Scientist: The surface this nanobody covers is a patch of strand, helix and loop on the ribonuclease P protein component of a Bacillota bacterium.

The target is: MRKEERLTKRADFSAVYQNGKSLADRYLVLYYFPRPIEGVKVGISVSRKVAGSVGRNRLKRLVREAWRAQSHRVISGYHLIVIVRVAGRNATYAQIVRSLEKLTKKAGLFCNESIIS

The starting binder is: EVQLVESGGGLVQAGDSLRLSCTASGRTDDIIHMAWFRQAPGKEREFVSVINIFIGRTDYADSVRGRFSISADSAKNTVYLQMNSLKPEDTAVYYCAVDSSGPRRSIRRISDVTHWGQGTQVTVSS

Folding the sequences together gives this model.
């Protein structure tokens, strides 16, 4: 995940949590909030309840790689936050990819998804 | 399907405390917000409190702010309402509420709710 795609500011996280919509499945929660920007910015959150420091860093890397796999398909103009749930503690890369793709599709954020909606 | 079961209601005196609980079962994977509403005799059902069970953000009706506290145990799909300094005007049936449908910002109004519990009676005598 490229540096310019990362959501880093505390105020931006707060705005997404306050004003955005959310979806969840077993492994992930996806928040999304439309913004007047080019491209997309993504924040990743893993609570201490999910894993220790090493485990949280591993899960963040899995989500970043899963995001990179789909990012070319995502419509412009959003801030996103991906939260890893407790059930996702031991998730494989394939499980994170499938979960993130499913939630992104359900949110209507893929380009050319108009035939589904 | 989602089912909600409340417990902890009862008859208490003004100034007392009660703790309500609500456990969600069934298809719970897409639940993000859990809320409490209440309905006093002859009145409309009204919002009491809501929690986002993943990030812990809470909100309260003005009438209960500072006296009631909402918390959650997401591992048990359970929400709690700690009710302190109870007053006779808190007498109502208390309902657990969730939104398990498509994307939502939170729960504040009856129209935001997709599933209700059966309710638990709280009676506060003076």
């Amino acid at each position: 995940m490229r540096k310019e795609e990362r959501l880093t500011k505390r105020a931006d996280f707060s705005a997404v949590y306050q004003n955005g919509k959310s979806l969840a499945d077993r492994y992930l929660v996806l928040y999304y909030f439309p913004r007047p920007i080019e491209g997309v910015k993504v924040g990743i959150s893993v609570s201490r309840k999910v894993a220790g420091s090493v485990g949280r860093n591993r899960l963040k890397r899995l989500v970043r790689e899963a995001w990179r796999a789909q990012s070319h398909r995502v419509i412009s103009g959003y801030h996103l936050i991906v939260i890893v749930r407790v059930a996702g503690r031991n998730a494989t890369y394939a499980q994170i990819v499938r979960s993130l793709e499913k939630l992104t599709k359900k949110a209507g954020l893929f380009c050319n998804e108009s035939i589904i909606s | 399907e989602v089912q909600l079961v409340e417990s902890g209601g009862g008859l208490v005196q003004a100034g007392d405390s009660l703790r309500l609980s609500c456990t969600a079962s069934g298809r719970t994977d897409d639940i993000i917000h859990m809320a409490w509403f209440r309905q006093a005799p002859g009145k409309e059902r009204e919002f009491v409190s809501v929690i986002n069970i993943f990030i812990g953000r809470t909100d309260y009706a003005d009438s209960v702010r500072g006296r009631f506290s909402i918390s959650a145990d997401s591992a048990k799909n359970t929400v709690y309402l700690q009710m302190n300094s109870l007053k006779p005007e808190d007498t109502a049936v208390y309902y657990c509420a969730v939104d398990s449908s498509g994307p939502r910002r939170s729960i504040r109004r009856i129209s935001d709710v997709t599933h209700w519990g059966q309710g638990t009676q709280v009676t506060v005598s003076s």

Colleague: Numbering is sequential along each chain, with no antibody scheme. The structures and every effect on binding come from computation, not experiment. Each design is compared with the reference, the best one so far.

Scientist: Does I32T/G102T/P103A lose or gain affinity?

Colleague: It is predicted to lose a great deal. In the starting binder, CDR1's Ile32 rests against target Ser22, Leu23 and Ala24. In CDR3, Gly102 grazes target Leu23, while Pro103 meets Lys21, Leu23 and Tyr32. The mutant has no reliable pose, and no single mutation can be blamed.

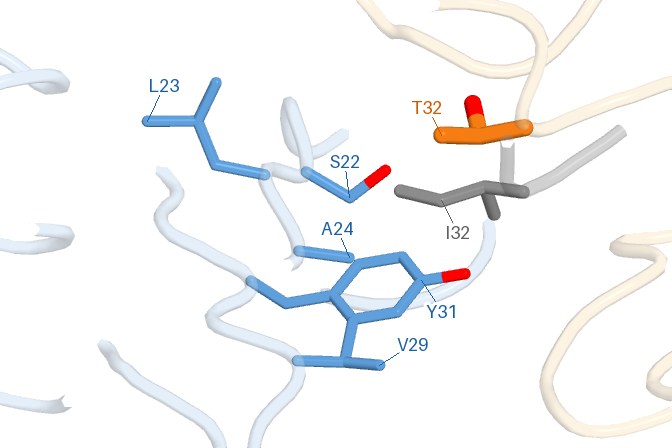
I32T near target Ser22, Leu23 and Ala24, with the old side chain gray, the new one orange and target residues blue. Each close-up shows one of several predicted models, with close polar atoms joined by dashes; only those that persist from model to model count as bonds in the text.

Scientist: Is F54Y better, worse or a tie?

Colleague: Far worse, by prediction. Phe54 in CDR2 lies against target Val29 and Arg85, and with tyrosine no convincing complex emerges. The added hydroxyl may be hard to accommodate beside a nonpolar valine.

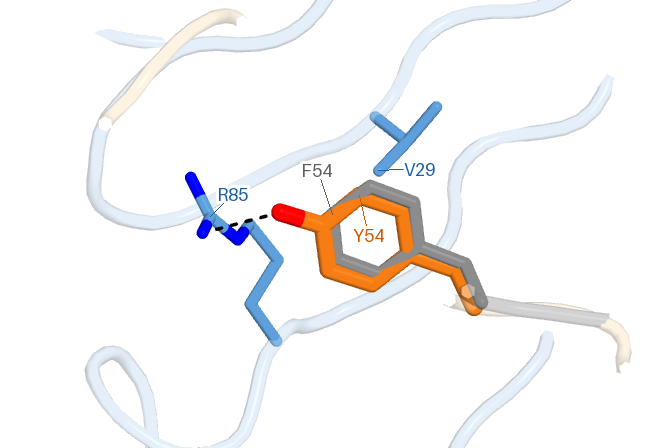
F54Y beside target Val29 and Arg85.

Scientist: Does P103M bind less or more avidly?

Colleague: Much less avidly, the model predicts, and its placement is uncertain. Proline's ring both contacts target Lys21, Leu23 and Tyr32 and restrains the binder's backbone. Flexible methionine may let the loop lose its shape.

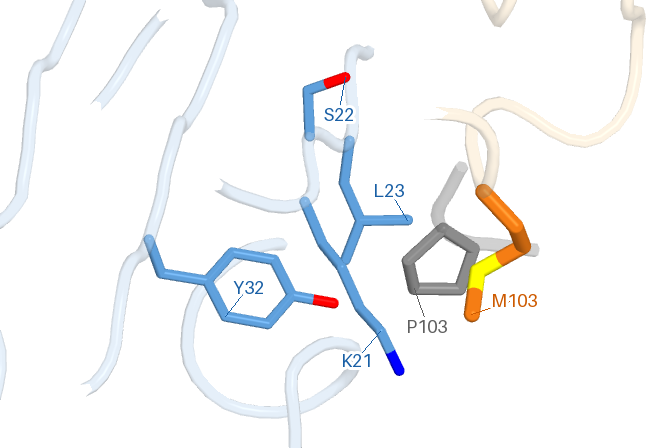
P103M near target Lys21, Leu23 and Tyr32.

Scientist: Is I55F deleterious to binding?

Colleague: Yes, severely so in the prediction. CDR2's Ile55 leans on target Tyr17. Phenylalanine could in principle stack there, but no dependable pose appears, perhaps because its ring fits poorly.

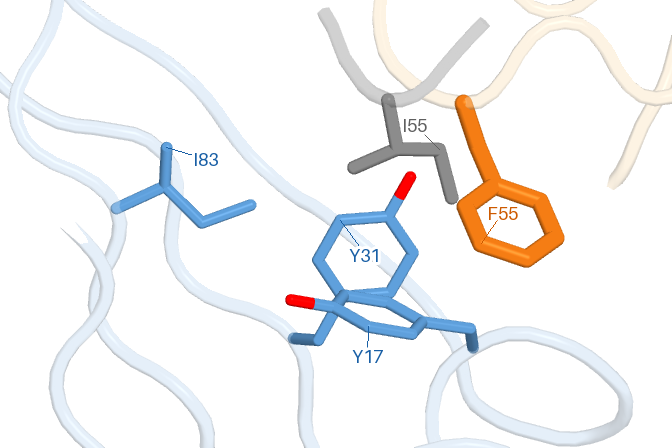
I55F near target Tyr17, Tyr31 and Ile83.

Scientist: Does I32V/F54I/R104L lose or gain affinity?

Colleague: It gains predicted affinity and becomes the reference. Val32 only brushes target Ser22, Ala24 and Tyr31, where isoleucine sat more firmly. Ile54 keeps target Val29 and trades Arg85 for Ile83, a good hydrophobic match. In CDR3, Leu104 retains arginine's backbone-to-backbone hydrogen bond with target Ser22, though another hydrogen bond to that serine goes. The credit belongs to the combination.

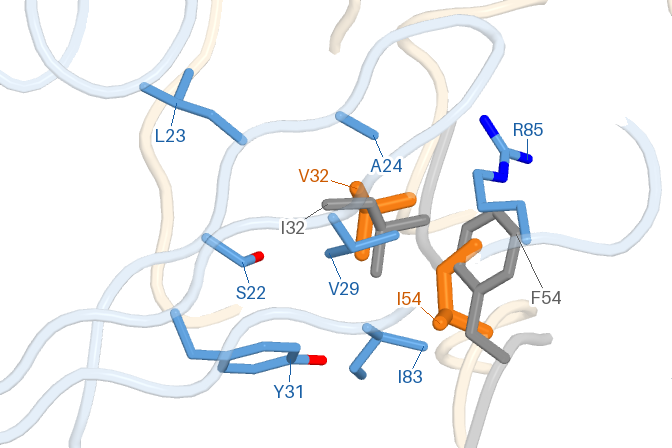
I32V and F54I near target Ser22, Ala24, Val29, Tyr31 and Ile83.

Scientist: How would you tag H33S: better, worse or tie?

Colleague: Far worse, as computed, with no trustworthy pose. His33 in CDR1 scarcely reaches target Ser22, so its contacts don't explain this. It may support the binder's own loops.

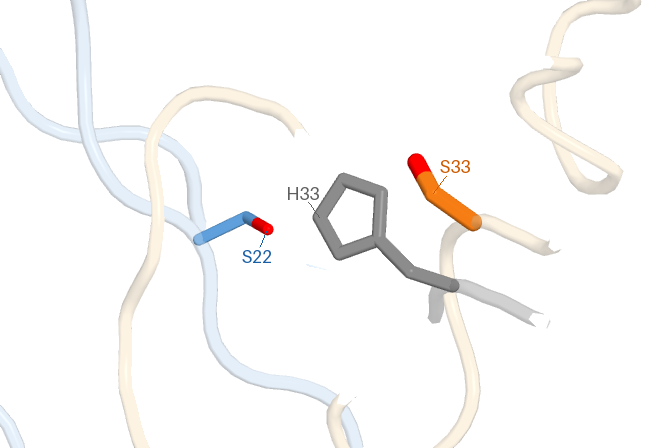
H33S beside target Ser22.

Scientist: Does I55V bind less or more avidly than the reference?

Colleague: It is expected to bind far less avidly. Valine still meets target Tyr17, and binder Arg57 gains contact there, but binder Pro103 loses target Tyr32. Being a carbon shorter may change how the binder sits. With the phenylalanine result, that suggests a narrow size preference.

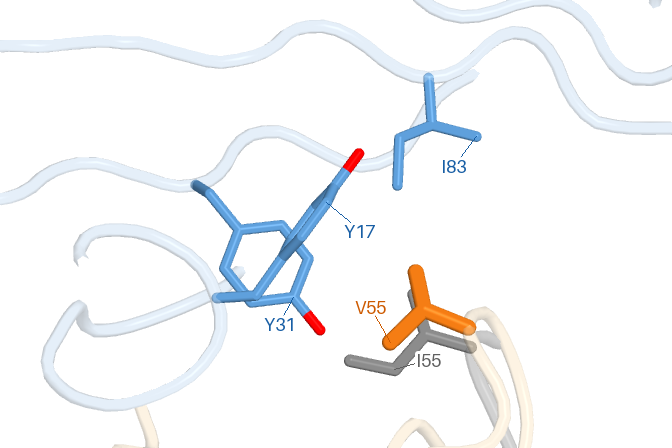
I55V near target Tyr17, Tyr31 and Ile83.

Scientist: Does S101G harm binding?

Colleague: No, it brings a large predicted advantage and joins the reference. Ser101 in CDR3 makes only glancing contact with target Lys106, whereas Gly101 hydrogen-bonds to it through the backbone. Glycine's freedom probably lets the loop adopt a more suitable shape.

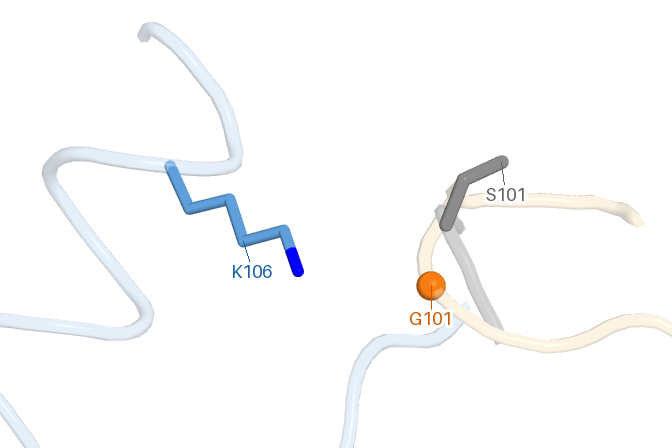
S101G beside target Lys106.

Scientist: Is affinity lost or gained with I55Y?

Colleague: Much is lost, in the prediction. Binder Ile55 now nestles against both target Tyr17 and Tyr31, while the tyrosine mutant cannot be placed with confidence. Again, an aromatic ring seems a poor substitute for isoleucine's shape.

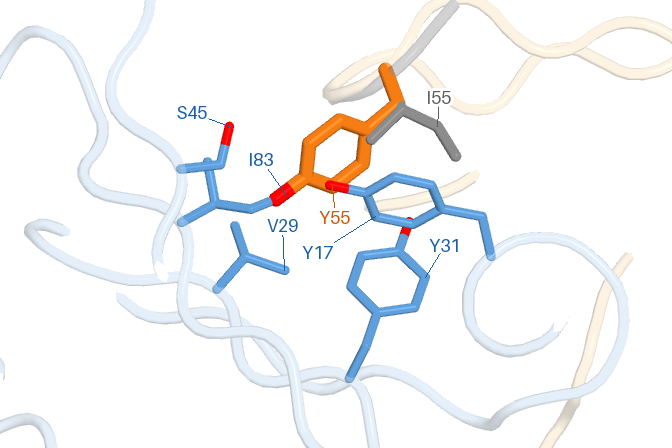
I55Y, laid onto the earlier design's pose, near target Tyr17, Tyr31 and Ile83.

Scientist: Better, worse or a tie for I54L?

Colleague: Far worse, the model says. Binder Ile54 fits against target Val29 and Ile83, but leucine gives no credible pose. The two are isomers that branch at different carbons, so hydrophobicity alone is apparently insufficient.

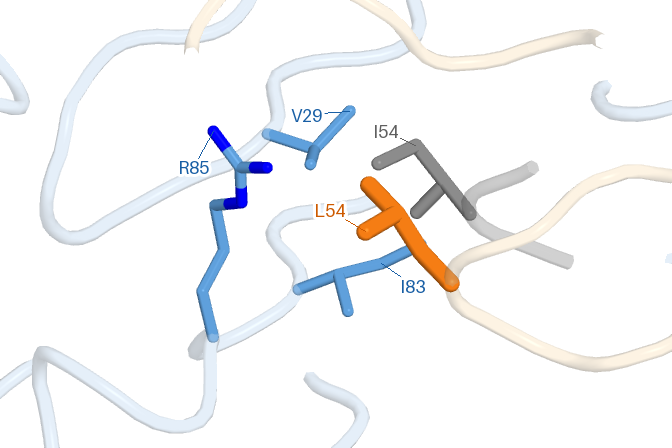
I54L near target Val29, Ile83 and Arg85.

Scientist: Is R105A a less or more avid binder?

Colleague: Far less avid, by prediction. Arg105 in CDR3 lies along target Asn19, while alanine merely skims Gln18. It likely lacks the reach to cover this end of the helix.

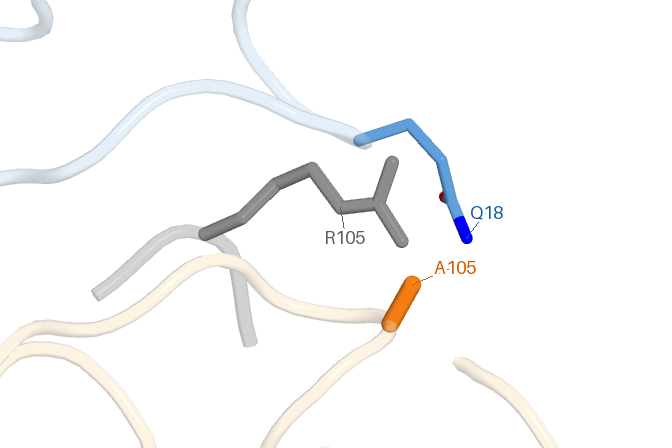
R105A near target Gln18, with the old binder laid onto the new pose.

Scientist: Is D29S deleterious?

Colleague: Yes, the computed penalty is large. CDR1's Asp29 sits against target Arg26 and makes a backbone hydrogen bond with Arg85. Serine keeps the bond but loses Arg26, and a negative charge plausibly suits these arginines. Binder Ile55 also loses target Tyr31, and Gly101 its bond to target Lys106.

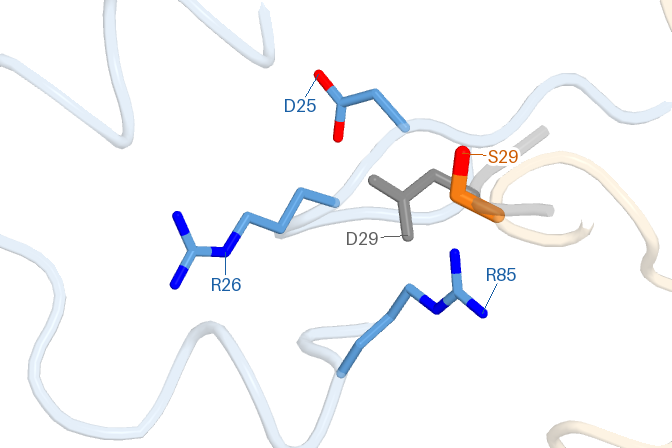
D29S near target Asp25, Arg26 and Arg85.

Scientist: Does P103T lose or gain affinity?

Colleague: Predicted affinity falls sharply. Binder Pro103 contacts target Lys21 and Leu23, and threonine keeps only Lys21. Binder Gly102 gains a backbone-to-backbone hydrogen bond with target Ser22, but Gly101 and Arg105 lose target Lys106 and Asn19, respectively. That rearrangement fits the idea that proline organizes CDR3.

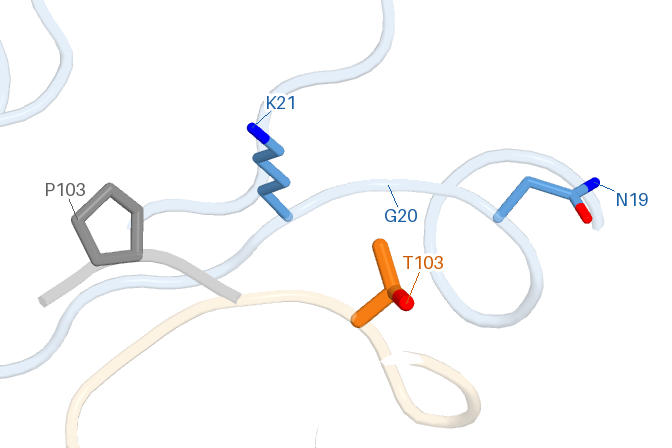
P103T near target Asn19, Gly20 and Lys21, with the old binder laid onto the new pose.

Scientist: Which tag fits D30W: better, worse or tie?

Colleague: Far worse, as modelled. At this CDR1 position, aspartate and tryptophan both just graze target Ala24. Yet binder Ile55, Gly101 and Pro103 lose target Tyr31, Lys106 and Lys21, respectively. The added bulk or lost charge may shift the whole binder.

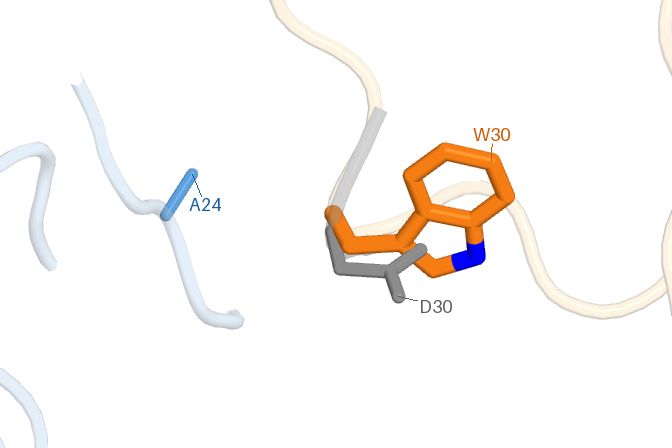
D30W beside target Ala24.

Scientist: Does N52D bind less or more avidly?

Colleague: More avidly, by prediction, so it is kept. Asn52 in CDR2 hydrogen-bonds to target Tyr31. Aspartate preserves that bond and also presses against the tyrosine, while binder Val32 settles onto target Ser22. A carboxylate may be the better acceptor for a tyrosine hydroxyl.

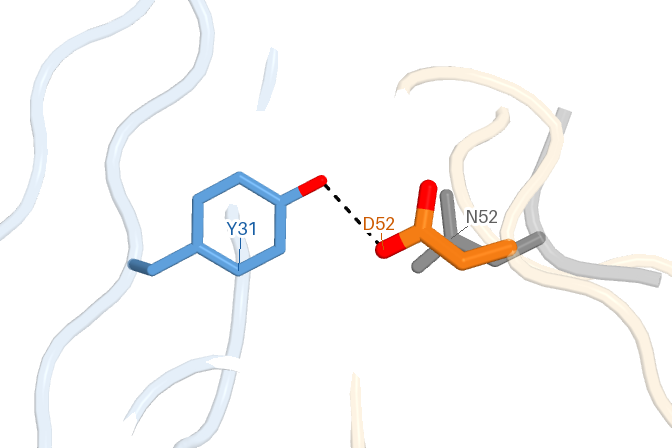
N52D beside target Tyr31.

Scientist: Which design is best overall?

Colleague: The one carrying I32V/N52D/F54I/S101G/R104L, predicted to be far better than the start, with a confidently modelled interface.

Its sequence is: EVQLVESGGGLVQAGDSLRLSCTASGRTDDIVHMAWFRQAPGKEREFVSVIDIIIGRTDYADSVRGRFSISADSAKNTVYLQMNSLKPEDTAVYYCAVDSGGPLRSIRRISDVTHWGQGTQVTVSS

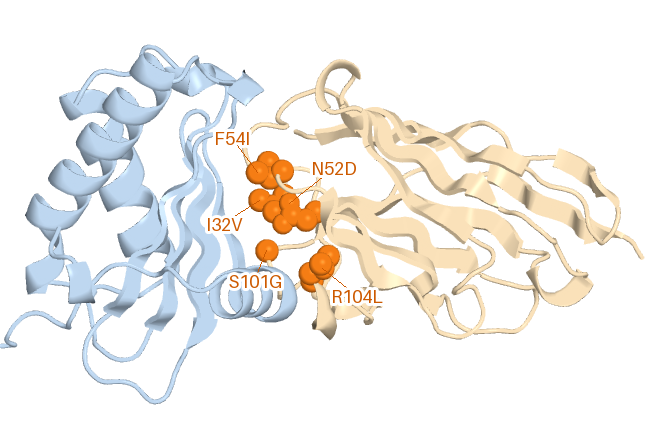
The whole final complex, with the target pale blue, the binder pale orange and side chains that differ from the start as orange spheres.

Scientist: So what does this target want from a binder?

Colleague: The predictions favor closely fitted hydrophobic side chains in CDR2: Ile54 against target Val29 and Ile83, and Ile55 against target Tyr17. Beside them, binder Arg57 contacts target Tyr17 and hydrogen-bonds to Ser14. They also favor acidic side chains, Asp52 at target Tyr31 and Asp29 at target Arg26, with binder Val32 covering target Ser22 and Tyr31.

In CDR3 they favor flexible Gly101, rigid Pro103 over target Asn19 to Lys21, and long Arg105 on target Asn19. In the final model, binder Gly101 and Leu104 pair backbone to backbone with target Ser22 and Gln18, respectively. Those partners differ from earlier models, so the loop's exact placement is less certain.

The predictions argue against tyrosine or leucine at binder position 54, aromatics or valine at 55, replacing Pro103, and shortening Asp29 or Arg105. Even at the lightly contacting binder positions 30 and 33, they disfavor tryptophan and serine, respectively.